# Nanobody recognition of a helix-and-loop site on chorismate mutase

The site on this chorismate mutase from Clostridiaceae posed a problem of mixed chemistry. Its short helices and loops set acidic and basic side chains beside hydrophobic ones and exposed backbone. A nanobody had to cover the nonpolar surface while accommodating the charges and hydrogen-bonding groups around it.

Target sequence: MIAIRGATTIDTDTPVKIKEATVELMRELIAQNGLKPEKMISVLFTATKDICSAYPGKYLREELGITDVPILHFQEMDVQGALGLCIRVMIHYDASVPGTSVYLRKAKSLRPDLAGAAEDSQR

Starting nanobody: EVQLVESGGGQVETGGSLRLSCQASGSTSDILMMAWFRQRPGKEREFVATIWLPGGSTTYGSSVKGRFTISRDNAKSTVYLQMNSLKPEDTAVYYCYAFSRRDASWGQGTQVTVSS

Predicted starting complex, target first:
Amino acid sequence: MIAIRGATTIDTDTPVKIKEATVELMRELIAQNGLKPEKMISVLFTATKDICSAYPGKYLREELGITDVPILHFQEMDVQGALGLCIRVMIHYDASVPGTSVYLRKAKSLRPDLAGAAEDSQR
Amino acid sequence: EVQLVESGGGQVETGGSLRLSCQASGSTSDILMMAWFRQRPGKEREFVATIWLPGGSTTYGSSVKGRFTISRDNAKSTVYLQMNSLKPEDTAVYYCYAFSRRDASWGQGTQVTVSS
Repeated sequence: MIAIRGATTIDTDTPVKIKEATVELMRELIAQNGLKPEKMISVLFTATKDICSAYPGKYLREELGITDVPILHFQEMDVQGALGLCIRVMIHYDASVPGTSVYLRKAKSLRPDLAGAAEDSQR
Repeated sequence: EVQLVESGGGQVETGGSLRLSCQASGSTSDILMMAWFRQRPGKEREFVATIWLPGGSTTYGSSVKGRFTISRDNAKSTVYLQMNSLKPEDTAVYYCYAFSRRDASWGQGTQVTVSS
């Protein structure tokens, strides 16, 4: 079993913006890892406290048809200076090879080491 | 259920080009995304490129960005991988992947060999 992580942001707390960002993030996680829905064990979402207009997991079910995976939603810790309007996800997945994490939009700042270290492997 | 068949693999010299094809059959109207992966000798399978069929957005692995282009033929449920400026490090079995609603499928793979 492996865990695959991702994060993204929205600019306004609305159901439409949450849907767009969640679908974009999940599409990239699926595409970059070649995920099979029947191998997904659980999907855990967090959202910062400034996101309260919809559940991201609703759109995983409605837009991507992933309906048989247990989904939980959590409120992210309210840490001073932390990135706001942020949706994070962790997918527990039935595989033995580590997956590829995906950080989109302003959430790229959460893993500057992935952007720099992975891109700078030549040196 | 979707079946995927890759073609277009073969041998090519460093700096050359190849175009891979992946034809989907079966429940093709349910396909949301198609992608290419590769497995280099002694390595794990790795992401190469993806195309999301609604809207046509594409993403590339860092090692192939700028050299490879994924595209689709909307009429034929076919996805292509144009591989330019090929290097010996691109030698691999290339796999097609399709994500449908509640399902995903892999092709059998096509060998690409890049010689010096």

Residues are numbered sequentially along each chain, without an antibody numbering scheme. All structures and binding effects here were computed, and none was measured. Each candidate was compared with its parent, the best design up to that point.

## 1. R102V+D103M

R102V+D103M was likely, relative to the parent, to be very detrimental to binding. In the parent's CDR3, R102 had grazed target P37 and G65, and D103 had sat near the like-charged target E38. Removing that repulsion might have helped, but the candidate had no reliable pose, and neither mutation could be blamed individually.

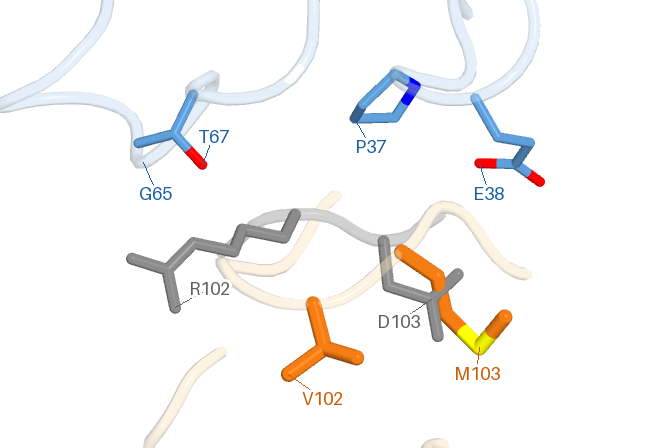
R102V+D103M overlaid on the parent's pose, with old side chains gray, new ones orange and target P37, E38, G65 and T67 blue. The close-ups each come from a single predicted structure, whose polar contacts are dashed; the description keeps to bonds found in a majority of the models.

## 2. W52E+R102Y

The W52E+R102Y candidate's affinity was estimated to be higher than the parent's. In CDR2, W52 had packed against target R27, whereas E52 formed a salt bridge with it, despite the nearby target E28. Y102 rested on target G65, and binder M33 gained contact with R27. Charge pairing plausibly contributed, although neither mutation was isolated. Both were carried forward.

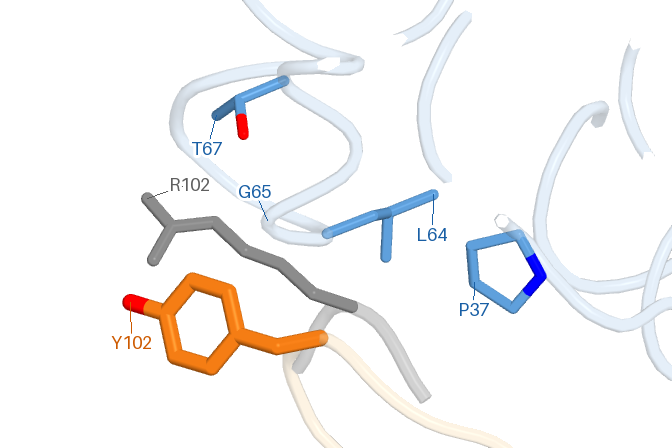
R102Y beside target P37, L64, G65 and T67.

## 3. S57L

With S57L, the binder was predicted to grip the target much less well. Neither serine nor leucine at this CDR2 position touched the target consistently, so the contacts did not explain the loss.

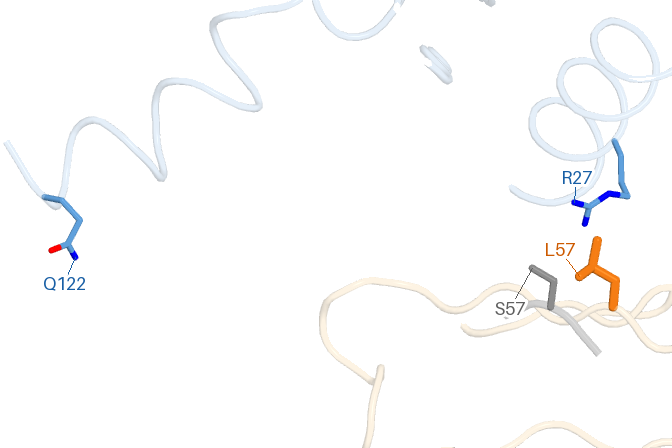
S57L with target R27 and Q122.

## 4. F99S

F99S was likely to be severely detrimental to binding. F99 in CDR3 had lain against a hydrophobic patch formed by target I30, P37 and I66. A small, polar serine presumably could not cover it, and no dependable pose emerged.

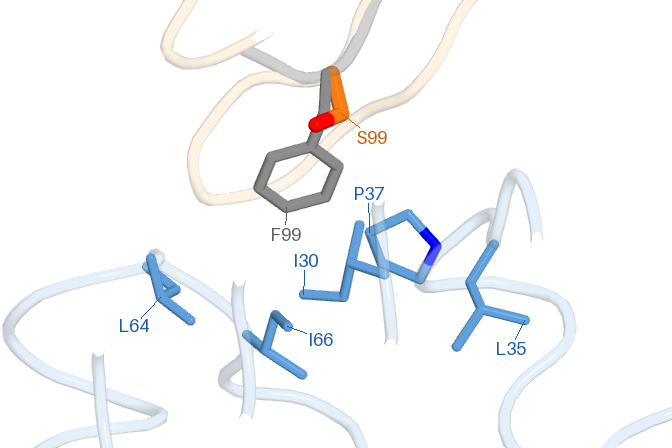
F99S overlaid on the parent's pose, among target I30, L35, P37, L64 and I66.

## 5. S57Y+R101Y

The affinity of S57Y+R101Y was estimated to be far below the parent's, and its pose was uncertain. R101 in CDR3 had packed on target E63 and hydrogen-bonded to the backbone of target E62 and E63, an arrangement tyrosine would struggle to copy. Yet leucine at 57 had already been costly alone, so either mutation could have been responsible.

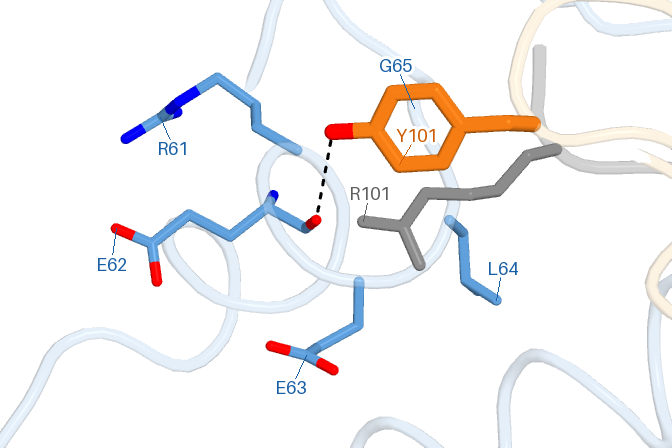
R101Y near target R61, E62, E63, L64 and G65.

## 6. S57A

With S57A, the modelled binder gripped the target about as well as before, and the parent was retained. Alanine, like serine, made no lasting target contact. The hydroxyl thus seemed dispensable, and small size may have mattered more.

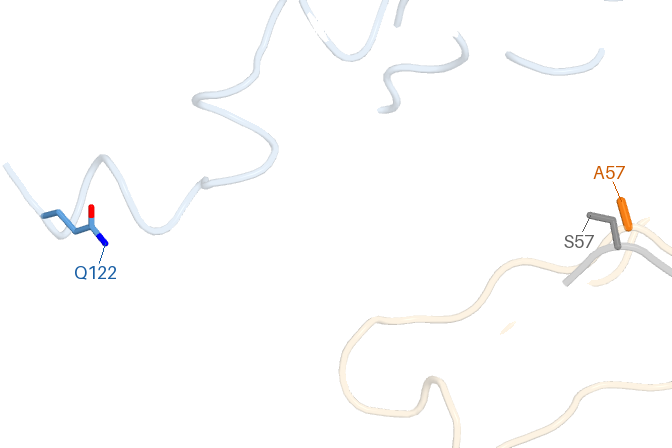
S57A with target Q122.

## 7. Y102G

Y102G was likely to be strongly beneficial for binding. The tyrosine's packing on target G65 gave way to a hydrogen bond between the backbones of G102 and target L64. Glycine, being flexible and lacking a side chain, probably let CDR3 approach closely enough to make this bond. The candidate became the parent.

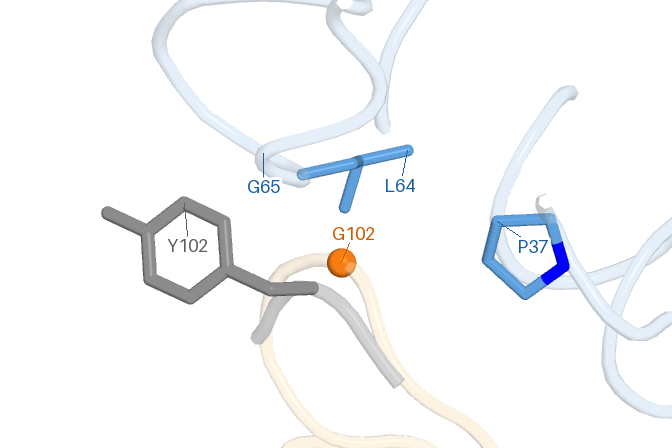
Y102G beside target P37, L64 and G65.

## 8. T59K+G102Y

The T59K+G102Y candidate's affinity was estimated to be lower than the parent's. In CDR2, T59 had hydrogen-bonded to target E28, whereas K59 formed a salt bridge with it and packed against both E28 and target E119. Y102 returned to target G65, and binder R101 gained a backbone bond there, but the bond to target L64 disappeared. Reversing the glycine mutation probably outweighed anything lysine offered.

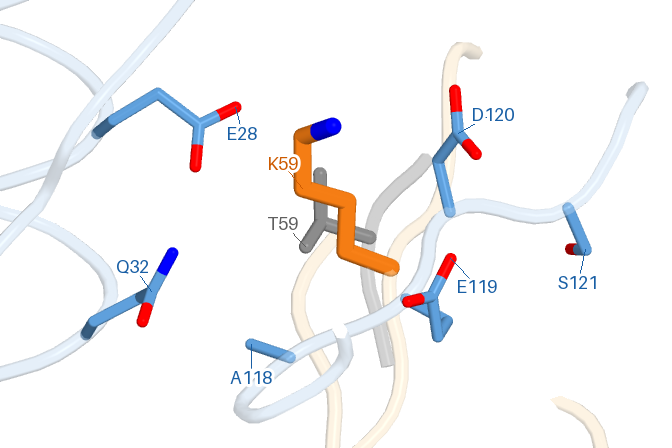
T59K with target E28, Q32 and A118 through S121.

## 9. G102L

With G102L, the binder was expected to hold the target far more weakly. The backbone bond to target L64 was lost, and leucine found no stable contact in exchange. As with tyrosine, a side chain here seemed to obstruct the close approach.

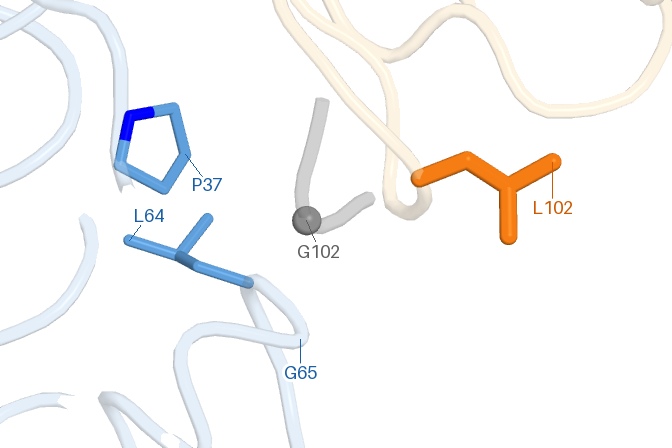
G102L beside target P37, L64 and G65.

## 10. L32R+T59P

L32R+T59P was likely to be highly detrimental to binding, and it gave no trustworthy pose. L32 in CDR1 had brushed target R27, E63 and L64, so arginine could have met either attraction or repulsion. Proline removed the hydroxyl available to target E28 and may have distorted the binder's backbone. These effects could not be separated.

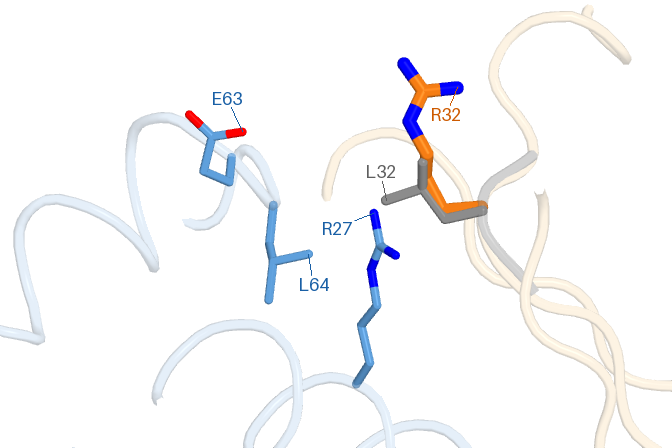
L32R overlaid on the parent's pose, near target R27, E63 and L64.

## 11. R101A

The affinity of R101A was estimated to fall below the parent's. Arginine had packed on target L64 and hydrogen-bonded to the backbone of target E62 and E63, while alanine only skimmed L64 and G65. New contacts from binder K65 to target E119 and binder F99 to L64 apparently did not replace those bonds at the helix end.

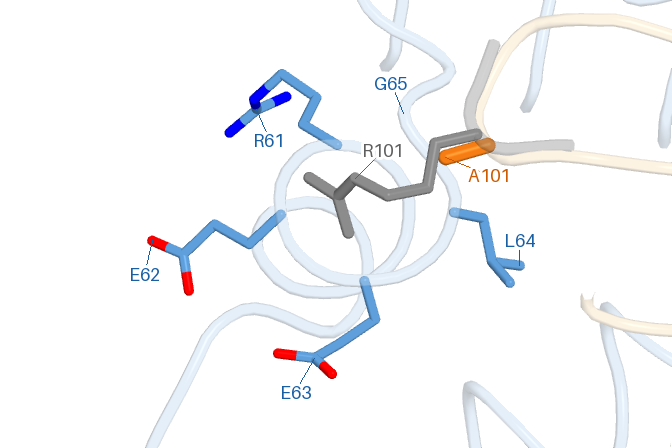
R101A near target R61, E62, E63, L64 and G65.

## 12. G102L+A104E

With G102L+A104E, the predicted grip was much weaker and the pose unresolved. A104 in CDR3 had packed on target K36, which glutamate could in principle have paired with. However, G102L alone had already cost the backbone bond to target L64, so the result said little about glutamate.

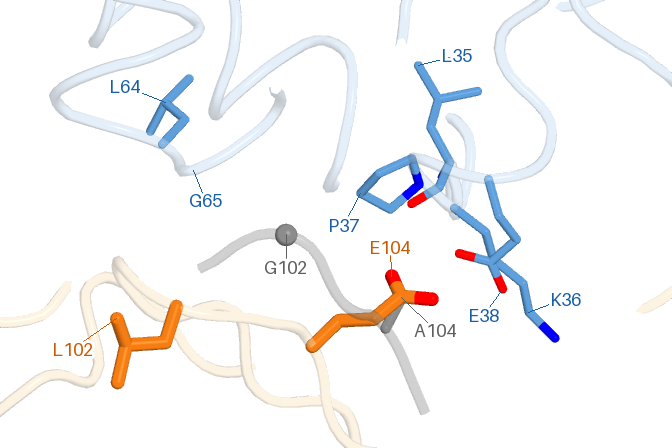
G102L+A104E with target L35 through E38, L64 and G65.

## 13. A35Q+F99L

A35Q+F99L was likely to impair binding greatly, and no convincing pose was found. Binder A35, in CDR1, had lightly touched target A31, where glutamine may have been too large. Leucine kept position 99 hydrophobic but offered target I30, P37 and I66 less surface than the ring had. Either change could have caused the loss.

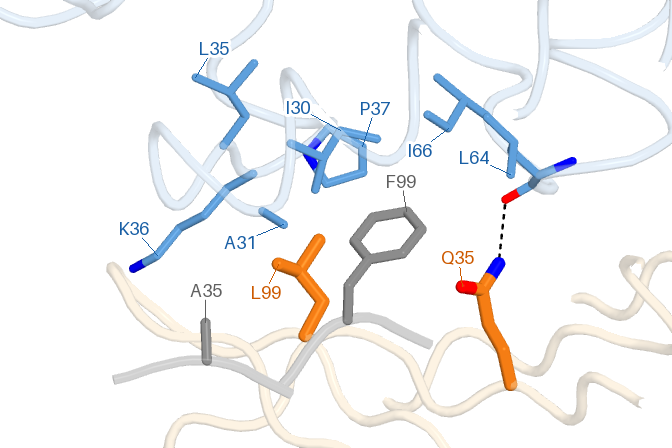
A35Q+F99L with target I30, A31, L35, K36, P37, L64 and I66.

## 14. A104V

The A104V candidate's affinity was estimated to be far lower than the parent's. Valine still packed on target K36, but binder Y97 lost its packing on target L35. Binder F99 gained contact with target L64, and binder D103 no longer lay close to target E38. The branched side chain may have displaced CDR3, at a cost that exceeded any relief from repulsion.

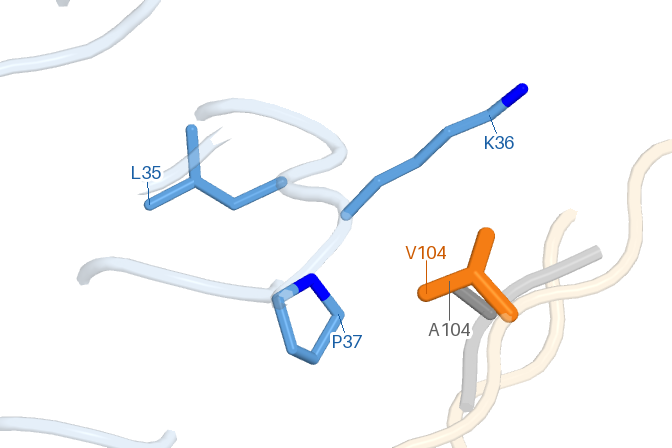
A104V beside target L35, K36 and P37.

## 15. F99N

With F99N, the binder was predicted to grip far less well, again without a settled pose. Like serine, the polar amide was presumably a poor substitute for a ring against target I30, P37 and I66.

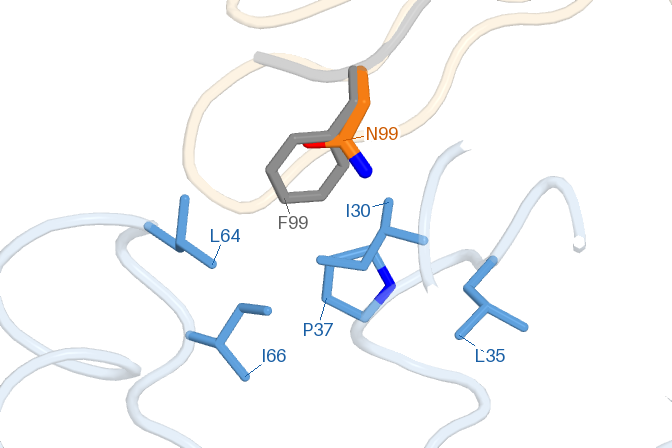
F99N overlaid on the parent's pose, among target I30, L35, P37, L64 and I66.

## 16. F99R+R101K

F99R+R101K was likely to be very harmful to binding, and its pose could not be established. Arginine put a charge where F99 had covered the hydrophobic patch. Lysine kept the charge at 101 but lacked the guanidinium group suited to the backbone of target E62 and E63. Earlier results made F99R a sufficient suspect, though it was not isolated.

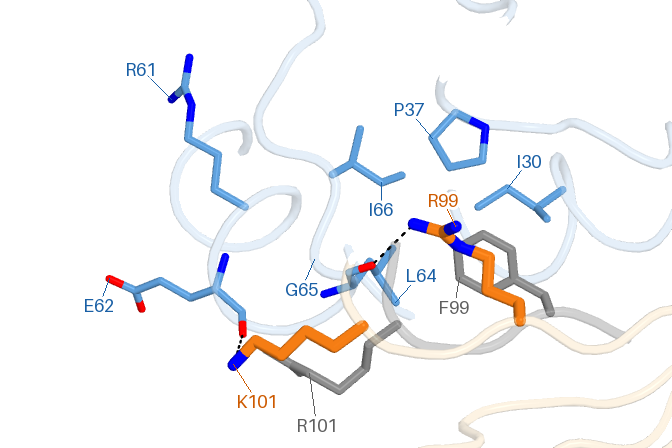
F99R+R101K with target I30, P37, R61, E62, L64, G65 and I66.

## 17. M33F+G55D

The affinity of M33F+G55D was estimated to be close to that of the parent, which was retained. F33 in CDR1 packed on target R27, I30 and A31, as methionine had. Position 55 in CDR2 made no steady contact before or after. Binder F99 reached target L64, while binder T59 lost its hydrogen bond to target E28.

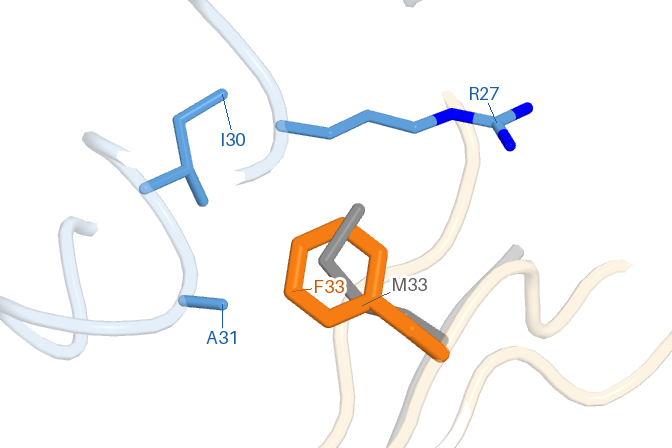
M33F against target R27, I30 and A31.

## 18. L32F

With L32F, the modelled binder gripped the target less well. Phenylalanine packed on target L64, where leucine had only grazed R27, E63 and L64. The firmer contact did not account for the decline.

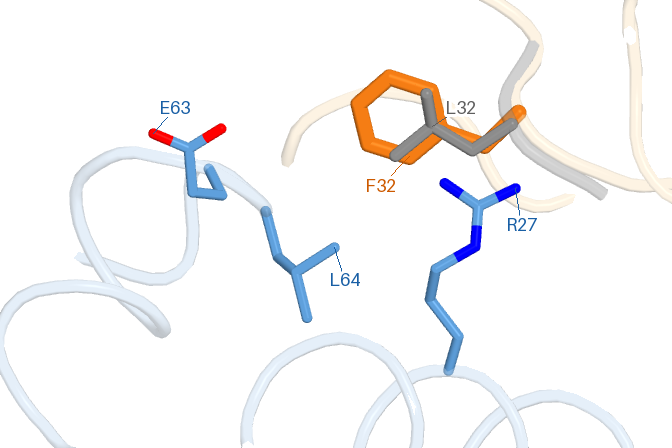
L32F near target R27, E63 and L64.

## 19. M33F

M33F alone was likely, relative to the parent, to be beneficial for binding, and it was kept. The rigid ring met the same target residues as methionine, R27, I30 and A31, perhaps fitting them more closely. Binder E52 now packed on R27 and escaped the like charge of target E28, and binder F99 reached target L64. By inference, G55D had offset this benefit in candidate 17.

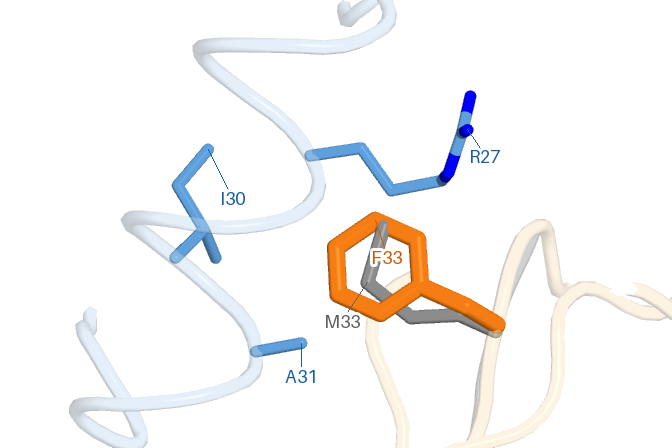
M33F with target R27, I30 and A31.

## What the target favored

The best design carried M33F+W52E+R102G. It was predicted to bind far better than the starting nanobody, with a confidently modelled interface.

Final nanobody: EVQLVESGGGQVETGGSLRLSCQASGSTSDILFMAWFRQRPGKEREFVATIELPGGSTTYGSSVKGRFTISRDNAKSTVYLQMNSLKPEDTAVYYCYAFSRGDASWGQGTQVTVSS

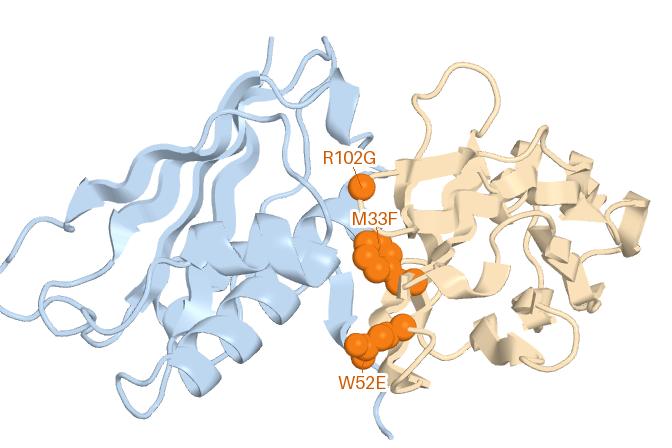
The final complex, with the target pale blue, the binder pale orange and side chains that differ from the start as orange spheres.

The predictions favored aromatic cover for the target's nonpolar surface, with binder F99 on I30, P37, L64 and I66, and binder F33 on R27, I30 and A31. Beside these, they favored pairing with the target's backbone, through arginine at 101 for E62 and E63 and glycine at 102 for L64. Binder E52 complemented target R27, although its benefit was never tested alone, and binder T59 hydrogen-bonded to target E28.

Binder Y97 held target G34 and L35, while framework F37, F47 and W106 covered the target from A31 to G34. These positions were never varied, so their preferences remained unknown.

The predictions argued against polar or charged residues at binder position 99, loss of arginine at 101 and bulky side chains at 102. They also favored keeping leucine at 32, alanine at 104 and a small residue at 57, where added bulk brought no expected gain in affinity.